# Substitutions in a minibinder against a Bacteroidales amidase

The target is N-acetylmuramoyl-L-alanine amidase from Bacteroidales.

Target sequence: MRQENIRYIVVHCSATRCTMDYTEVMLERDHKARGFRHAGYHFYVRRSGSIIPLRPLDEVGAHARGYNACSWGVCYEGGLDATGQPTDTRTEAQQRALRLLLIRLHRLAPESIILGHRDLSPDRDGDGEVEPHEWIKVCPCFDARQAYRLISEGREVYDA

Starting binder: NHENEEEYKLLRKIIEEMRKYAKDVENPEEAAKEFKEFLEEKFPDIEVLEVEAYERGGEASFYIEIQYRDSNGDYRIAEMELYLPIKR

This is the structural model for those sequences.
Amino acid sequence: MRQENIRYIVVHCSATRCTMDYTEVMLERDHKARGFRHAGYHFYVRRSGSIIPLRPLDEVGAHARGYNACSWGVCYEGGLDATGQPTDTRTEAQQRALRLLLIRLHRLAPESIILGHRDLSPDRDGDGEVEPHEWIKVCPCFDARQAYRLISEGREVYDA
Amino acid sequence: NHENEEEYKLLRKIIEEMRKYAKDVENPEEAAKEFKEFLEEKFPDIEVLEVEAYERGGEASFYIEIQYRDSNGDYRIAEMELYLPIKR
């Protein structure tokens, strides 16, 4: 998969409670049990803000139906509150790490648009049916399209 | 957890049946269509949302999304991958 073919950078969450650790080792093991050789995302961002590379950027991911061949997948640890309800659980460290990573990735693919997984839903525009209980309607549990709009527009740069 | 165990058992069974069905593929894109039909026939209680095929060197990778109804009656979506060699 070539950089010039990347049209989207898709933000996901692990759909795990913010009160637990869901390590990259656990993520890889769970994906391997589903037949994956590597986790389906390209990056994983721990609650600590650690950025963990998973699948190489030149490999097609396995994270977004219909978009895998034209996107990079970025997953952050969390997305559920202590009671299991979809919530923006991003830590301050995760918010900083995600912004830094997305700026870097957008520099590599400057025509790409940063979106949340839910922004790829077929029912977003009312053109088809999406099952009422599909996780895609809430992932990544915050409005990533809006949160990273300036990066997508090339108007935000690294300022650490 | 009990729900994760039920899903993994289903996915393992799907992988086993697919590997019995095909040992290699000639055209990954056409094989994806055949796999979708095969899975829908073999597992009438699941809905195959998508089978996407990609080429990685001498192998094809298949990204598969299914929807099924768990033992509690709740709809679940599961994703999986399968790798098969490409026959020349």

All structures and binding outcomes here are computed predictions, not measurements.

## 1. L49I/M80K

Binder L49, on the first strand, rests against target R65, and M80, on the third, against target R34. The modeled complex suggests that L49I/M80K greatly loosens binding, so the starting design stays. The variant has no reliable placement on the target. A lysine beside R34 could be repelled, but the isoleucine may also contribute.

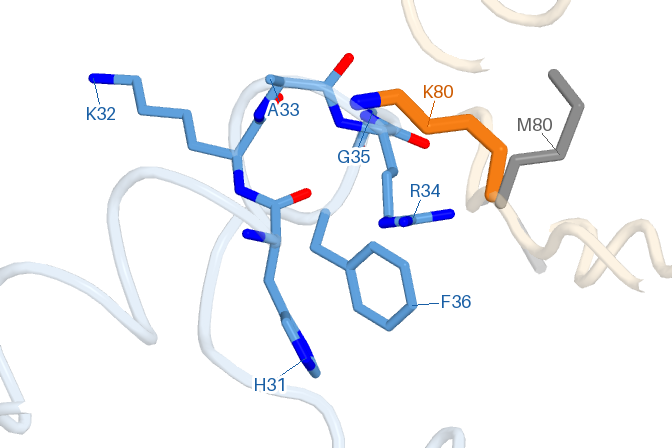
M80K overlaid on the earlier design's pose near target A33, R34 and F36, with the old side chain gray, the new one orange and target residues blue. These views use one predicted model apiece and draw its polar contacts as dashes; the text goes by what most predictions agree on, which may be fewer bonds.

## 2. Y8I/Y75F

Y8, on the binder's first helix, lies against target A33 and R34, while Y75, on the third strand, has no lasting contact. For Y8I/Y75F, predicted binding is higher, and this becomes the best design so far. I8 keeps the tyrosine's partners, and F75 meets target H133 through packing and a backbone hydrogen bond, though binder M80 leaves R34. Either substitution could account for the gain.

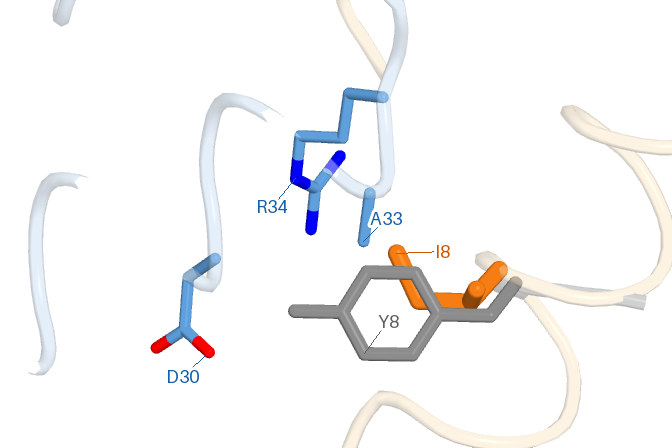
Y8I beside target D30, A33 and R34.

## 3. L11A

Binder L11, a helical turn further along, leans on target R34. Carrying L11A, the binder forms a stronger predicted interaction than the best design so far, and the alanine is kept. A11 still touches R34. Binder E7 and M80 now also pack against that arginine and E79 makes a backbone hydrogen bond with it, while F75 loses its packing with target H133. The smaller side chain probably lets R34 settle closer.

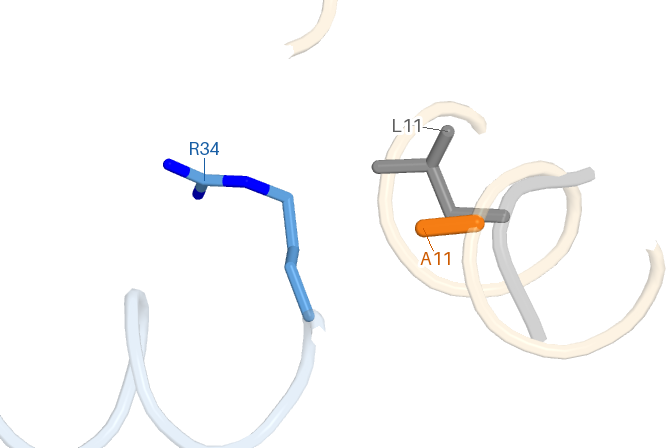
L11A beside target R34.

## 4. Y83I

Binder Y83, on the third strand, lies against target R37. The Y83I variant's predicted affinity falls sharply, so the tyrosine stays. Isoleucine still reaches R37, but binder E81 loses contact with target A62. A flat aromatic ring likely suits the arginine better than a branched chain does, and may help seat the strand.

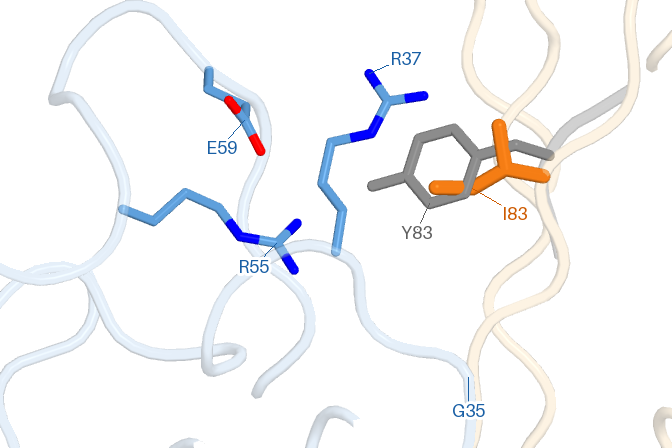
Y83I near target G35, R37, R55 and E59.

## 5. L49Y/E59Y

Binder L49 touches target R65, and binder E59, on the second strand, forms a salt bridge with target R37. The model suggests that L49Y/E59Y loosens binding considerably, and neither is kept. Y49 still meets R65, but Y59 only grazes R37. Losing the charge pair is a plausible cause, though the extra bulk at 49 cannot be excluded.

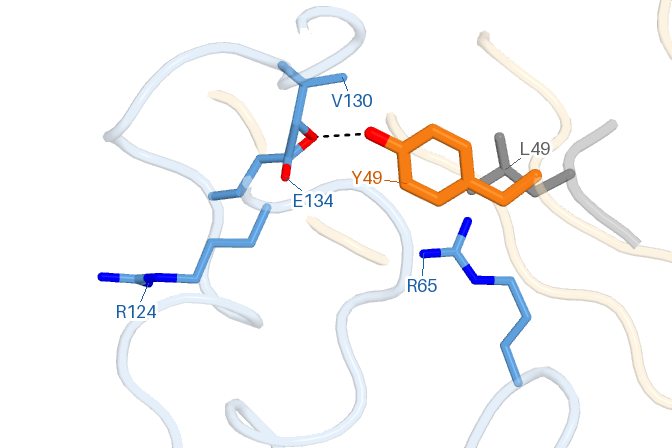
L49Y near target R65, R124, V130 and E134.

## 6. R12V/Y63I

R12, on the binder's first helix, only brushes target A33, while Y63, on the second strand, covers target A62 and R65. For R12V/Y63I, predicted binding is much lower, and both are dropped. V12 is as peripheral as the arginine. I63 keeps A62 but loses R65, and binder E81 also comes away from A62. The missing ring is the likelier cause, although it is not tested alone.

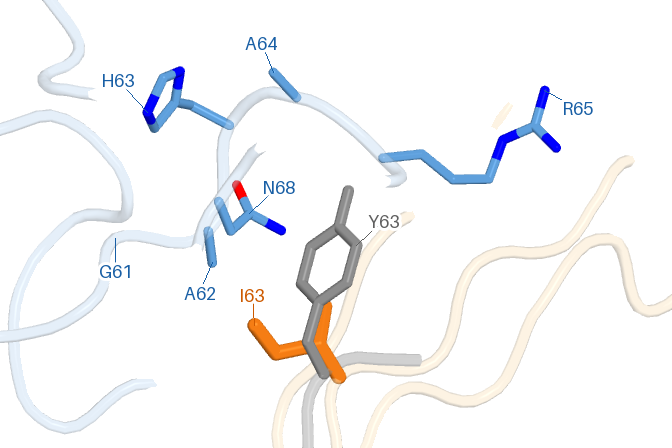
Y63I near target A62, H63, R65 and N68.

## 7. I8T

In the best design so far, binder I8 sits against target A33. With I8T, the modeled interaction roughly matches that design's, and isoleucine stays. Threonine makes only glancing contact with target A33 and R34, so close hydrophobic packing here seems dispensable.

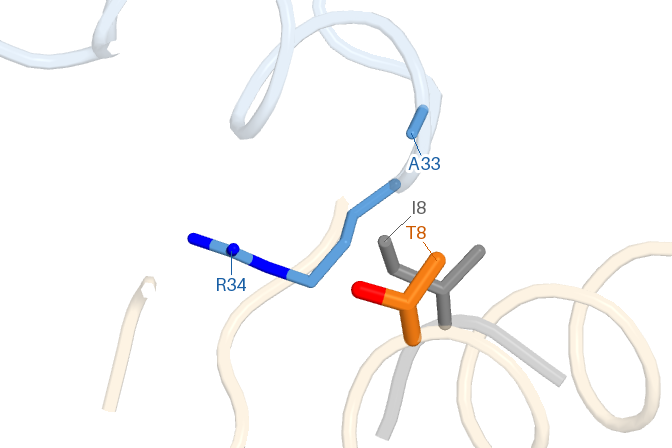
I8T beside target A33 and R34.

## 8. E52M/E81K

Binder E52, on the first strand, hydrogen-bonds to target N68 and the backbone of G66. Binder E81, on the third, pairs backbone to backbone with target R34, lies against F36 and A62, and forms a salt bridge with R55. Predicted affinity drops steeply for E52M/E81K, which is discarded. No dependable pose emerges. Methionine cannot replace a carboxylate's hydrogen bonds and lysine would face R55 with like charge, so either could be responsible.

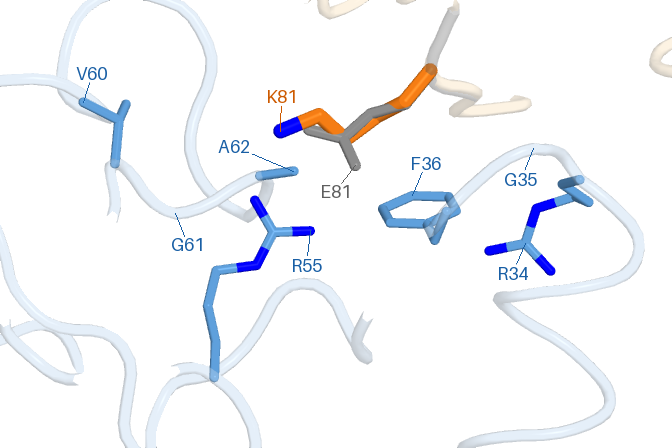
E81K overlaid on the earlier design's pose near target R34, F36, R55 and A62.

## 9. I8Y

This restores the starting tyrosine where binder I8 contacts target A33. The modeled complex suggests that I8Y loosens binding, so isoleucine remains. Y8 hydrogen-bonds to target D30 and lies against D30 and R34, while binder Q67 and F75 pick up target H133. These added contacts do not explain the loss. Since isoleucine and threonine both fare better, a compact side chain may simply fit this spot more easily.

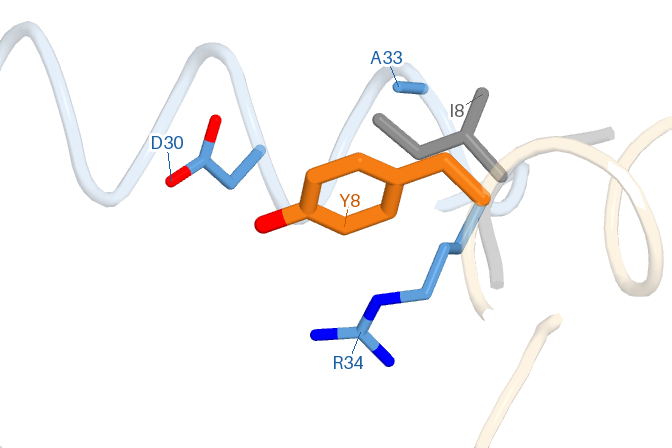
I8Y beside target D30, A33 and R34.

## 10. E81D

This shortens binder E81, which contacts target R34, F36, A62 and R55, by one methylene. For E81D, predicted binding is far lower, and glutamate is retained. The model cannot place the variant with confidence. Because the charge is unchanged, reach probably matters: aspartate may be too short to meet R55 while the backbone stays paired with R34.

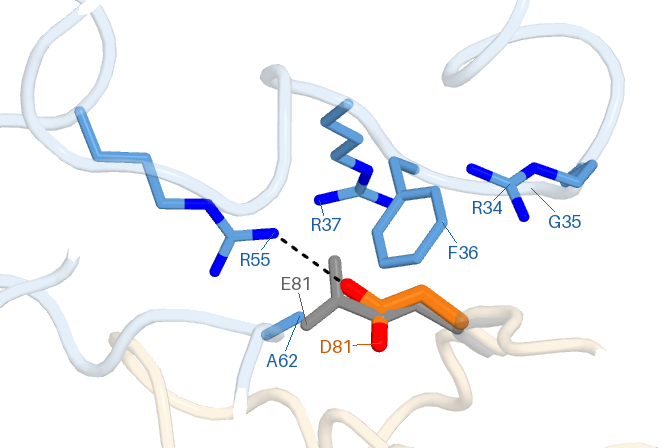
E81D near target R34, F36, R55 and A62.

## 11. E47K

Binder E47, on the first strand, has no persistent target contact. Carrying E47K, the binder's predicted interaction is about equal to that of the best design so far, which stands. Lysine finds no regular partner either, which likely explains why reversing the charge matters so little.

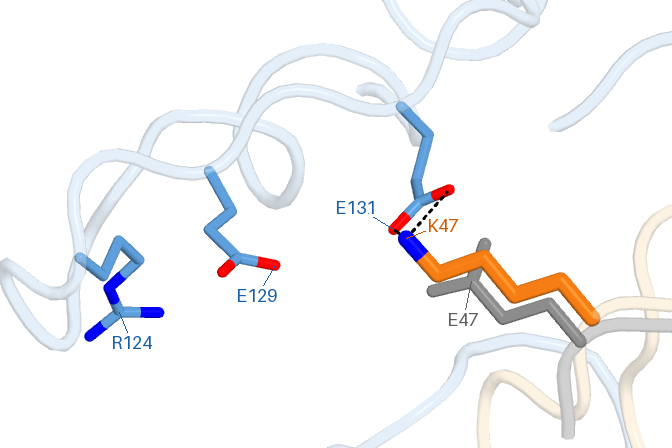
E47K near target R124, E129 and E131.

## 12. E47Y/E50D

Binder E47 again starts without a partner, while E50, on the same strand, touches target R65. Predicted affinity is maintained with E47Y/E50D, and the pair is not adopted. Y47 stays clear of the target, D50 keeps R65, and binder Q67 gains contact with target P132. A shorter acid appears adequate at 50, unlike at 81.

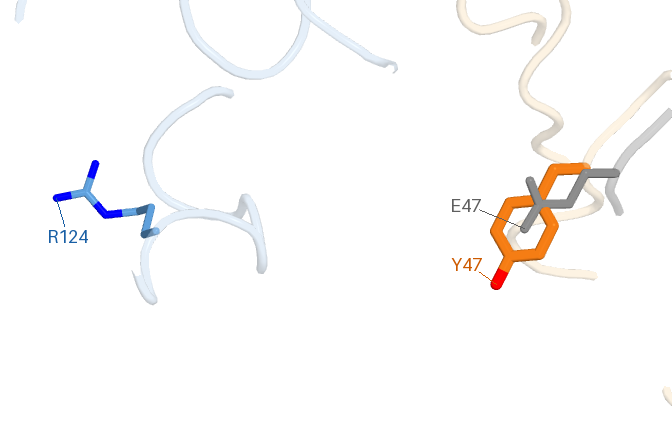
E47Y near target R124.

## 13. E7A/A11Q

On the binder's first helix, E7 lies along target R34 and forms a salt bridge with it, and A11 touches the same arginine. The model suggests that E7A/A11Q greatly loosens binding, so both are set aside. The complex has no well-defined arrangement. Removing the acid and restoring bulk at 11 could each unsettle R34.

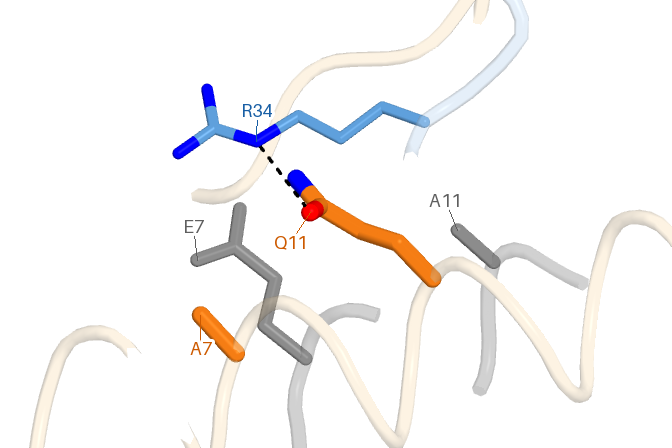
E7A and A11Q around target R34.

## 14. R56N/Y63F

Binder R56, on the first strand, touches target E59 and forms a salt bridge with it, but sits near the like charge of target R55. Binder Y63 covers target A62 and R65. For R56N/Y63F, predicted binding is steady, and the best design so far stands. N56 touches target E59 and V60 and hydrogen-bonds to the V60 backbone, perhaps offsetting the lost salt bridge. F63 keeps the tyrosine's partners, suggesting that the ring matters more than the hydroxyl.

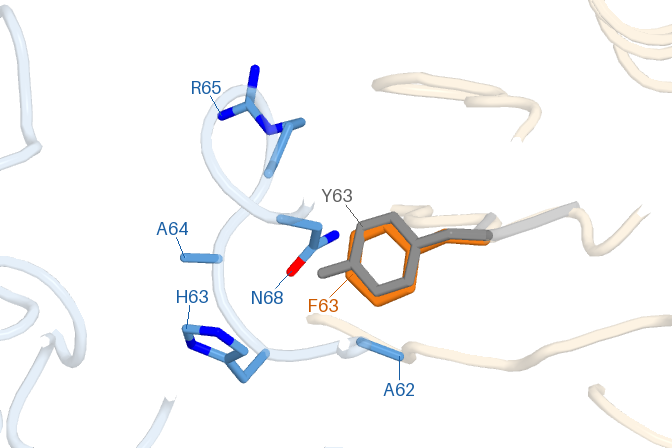
Y63F near target A62, H63, R65 and N68.

## 15. R12W/Y54I

Binder R12 skims target A33, while Y54, on the first strand, spans target V60, N68 and A69. With R12W/Y54I, the predicted interaction is much weaker, and neither is carried forward. W12 hydrogen-bonds to the A33 backbone, but I54 reaches only V60, and binder E52 loses its bond to target G66. Isoleucine may be too small to support this patch, though the tryptophan could share the blame.

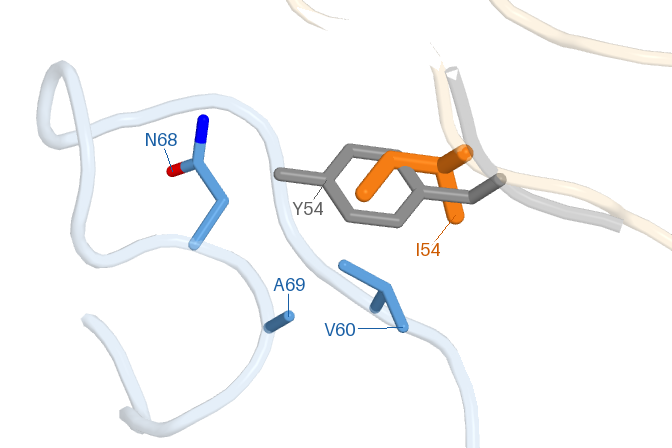
Y54I beside target V60, N68 and A69.

## 16. E40K/E79D

E40, on the binder's second helix, makes no lasting target contact, and E79, on the third strand, has a backbone hydrogen bond with target R34. Predicted affinity increases for E40K/E79D, making it the best design so far. D79 keeps that bond and adds a salt bridge to R34, binder E52 gains packing with target R65, and K40 stays out of the interface. The shorter acid may place its charge better, but its effect is not separated from the lysine's.

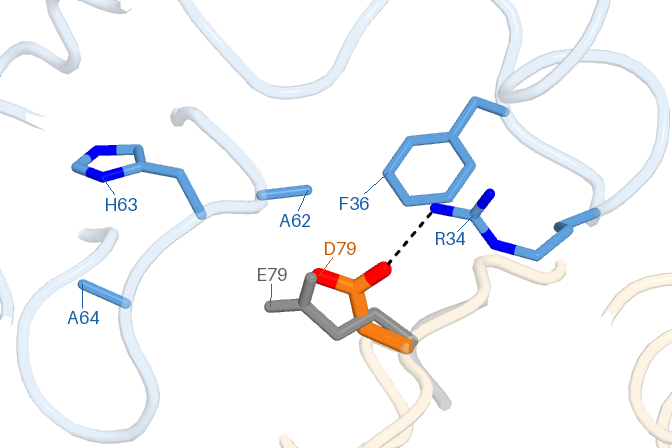
E79D near target R34, F36 and A62.

## 17. R56H/Y83M

Binder R56 rests against target E59, and binder Y83 against target R37. The modeled complex suggests that R56H/Y83M loosens binding substantially, and it is not kept. Both new residues retain those partners, but binder E81 loses target A62, just as with Y83I. That parallel points to the missing ring at 83, without clearing the histidine.

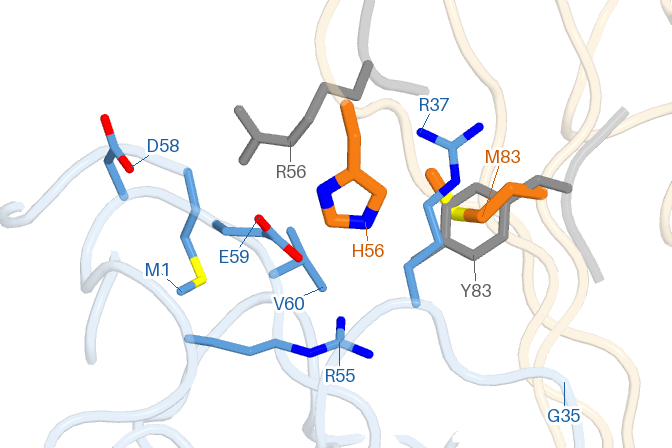
R56H and Y83M near target R37, R55, E59 and V60.

## 18. E59F/R76Y

Binder E59 forms a salt bridge with target R37, while R76, on the third strand, has no regular partner. For E59F/R76Y, predicted binding is far lower, and both are dropped. No convincing pose results. As with E59Y, an aromatic replaces the acid facing R37, which suggests the charge matters, though neither change at 59 is made alone.

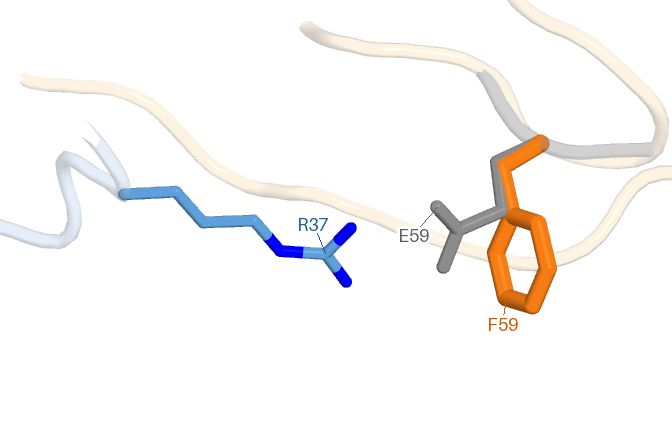
E59F overlaid on the earlier design's pose beside target R37.

## The resulting design

The best design overall is variant 16, which carries Y8I/L11A/E40K/Y75F/E79D. It is predicted to bind far better than the start, with a confidently modeled interface.

Final binder: NHENEEEIKLARKIIEEMRKYAKDVENPEEAAKEFKEFLKEKFPDIEVLEVEAYERGGEASFYIEIQYRDSNGDFRIADMELYLPIKR

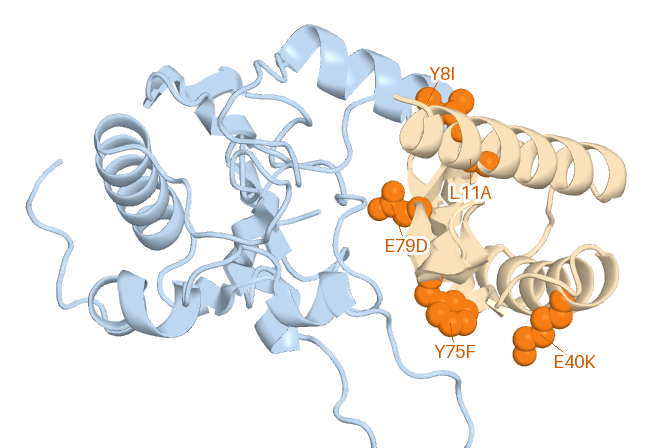
The final complex, with the target pale blue, the binder pale orange and side chains that differ from the start as orange spheres.

## What this target wants

The predictions favor a binder that meets the target's arginines with well-placed acids and aromatic rings. Around target R34, they favor acids at binder positions 7 and 79, alanine at 11 and a compact residue at 8. The best single-substitution evidence is for that alanine, for avoiding tyrosine at 8, and for keeping full-length glutamate at 81 against target R55 and tyrosine at 83 against target R37.

Paired substitutions suggest, less firmly, keeping binder E59 opposite target R37, binder E52 against target G66 and N68, binder Y54 across target V60, N68 and A69, and tyrosine or phenylalanine at binder 63 over target A62 and R65. Binder positions 47, 50 and 56 tolerate some change.

The predictions argue against replacing the interface rings with aliphatic chains, removing the acids that face arginines, or putting lysine at binder 80 or 81. Extra contacts alone do not ensure better predicted binding.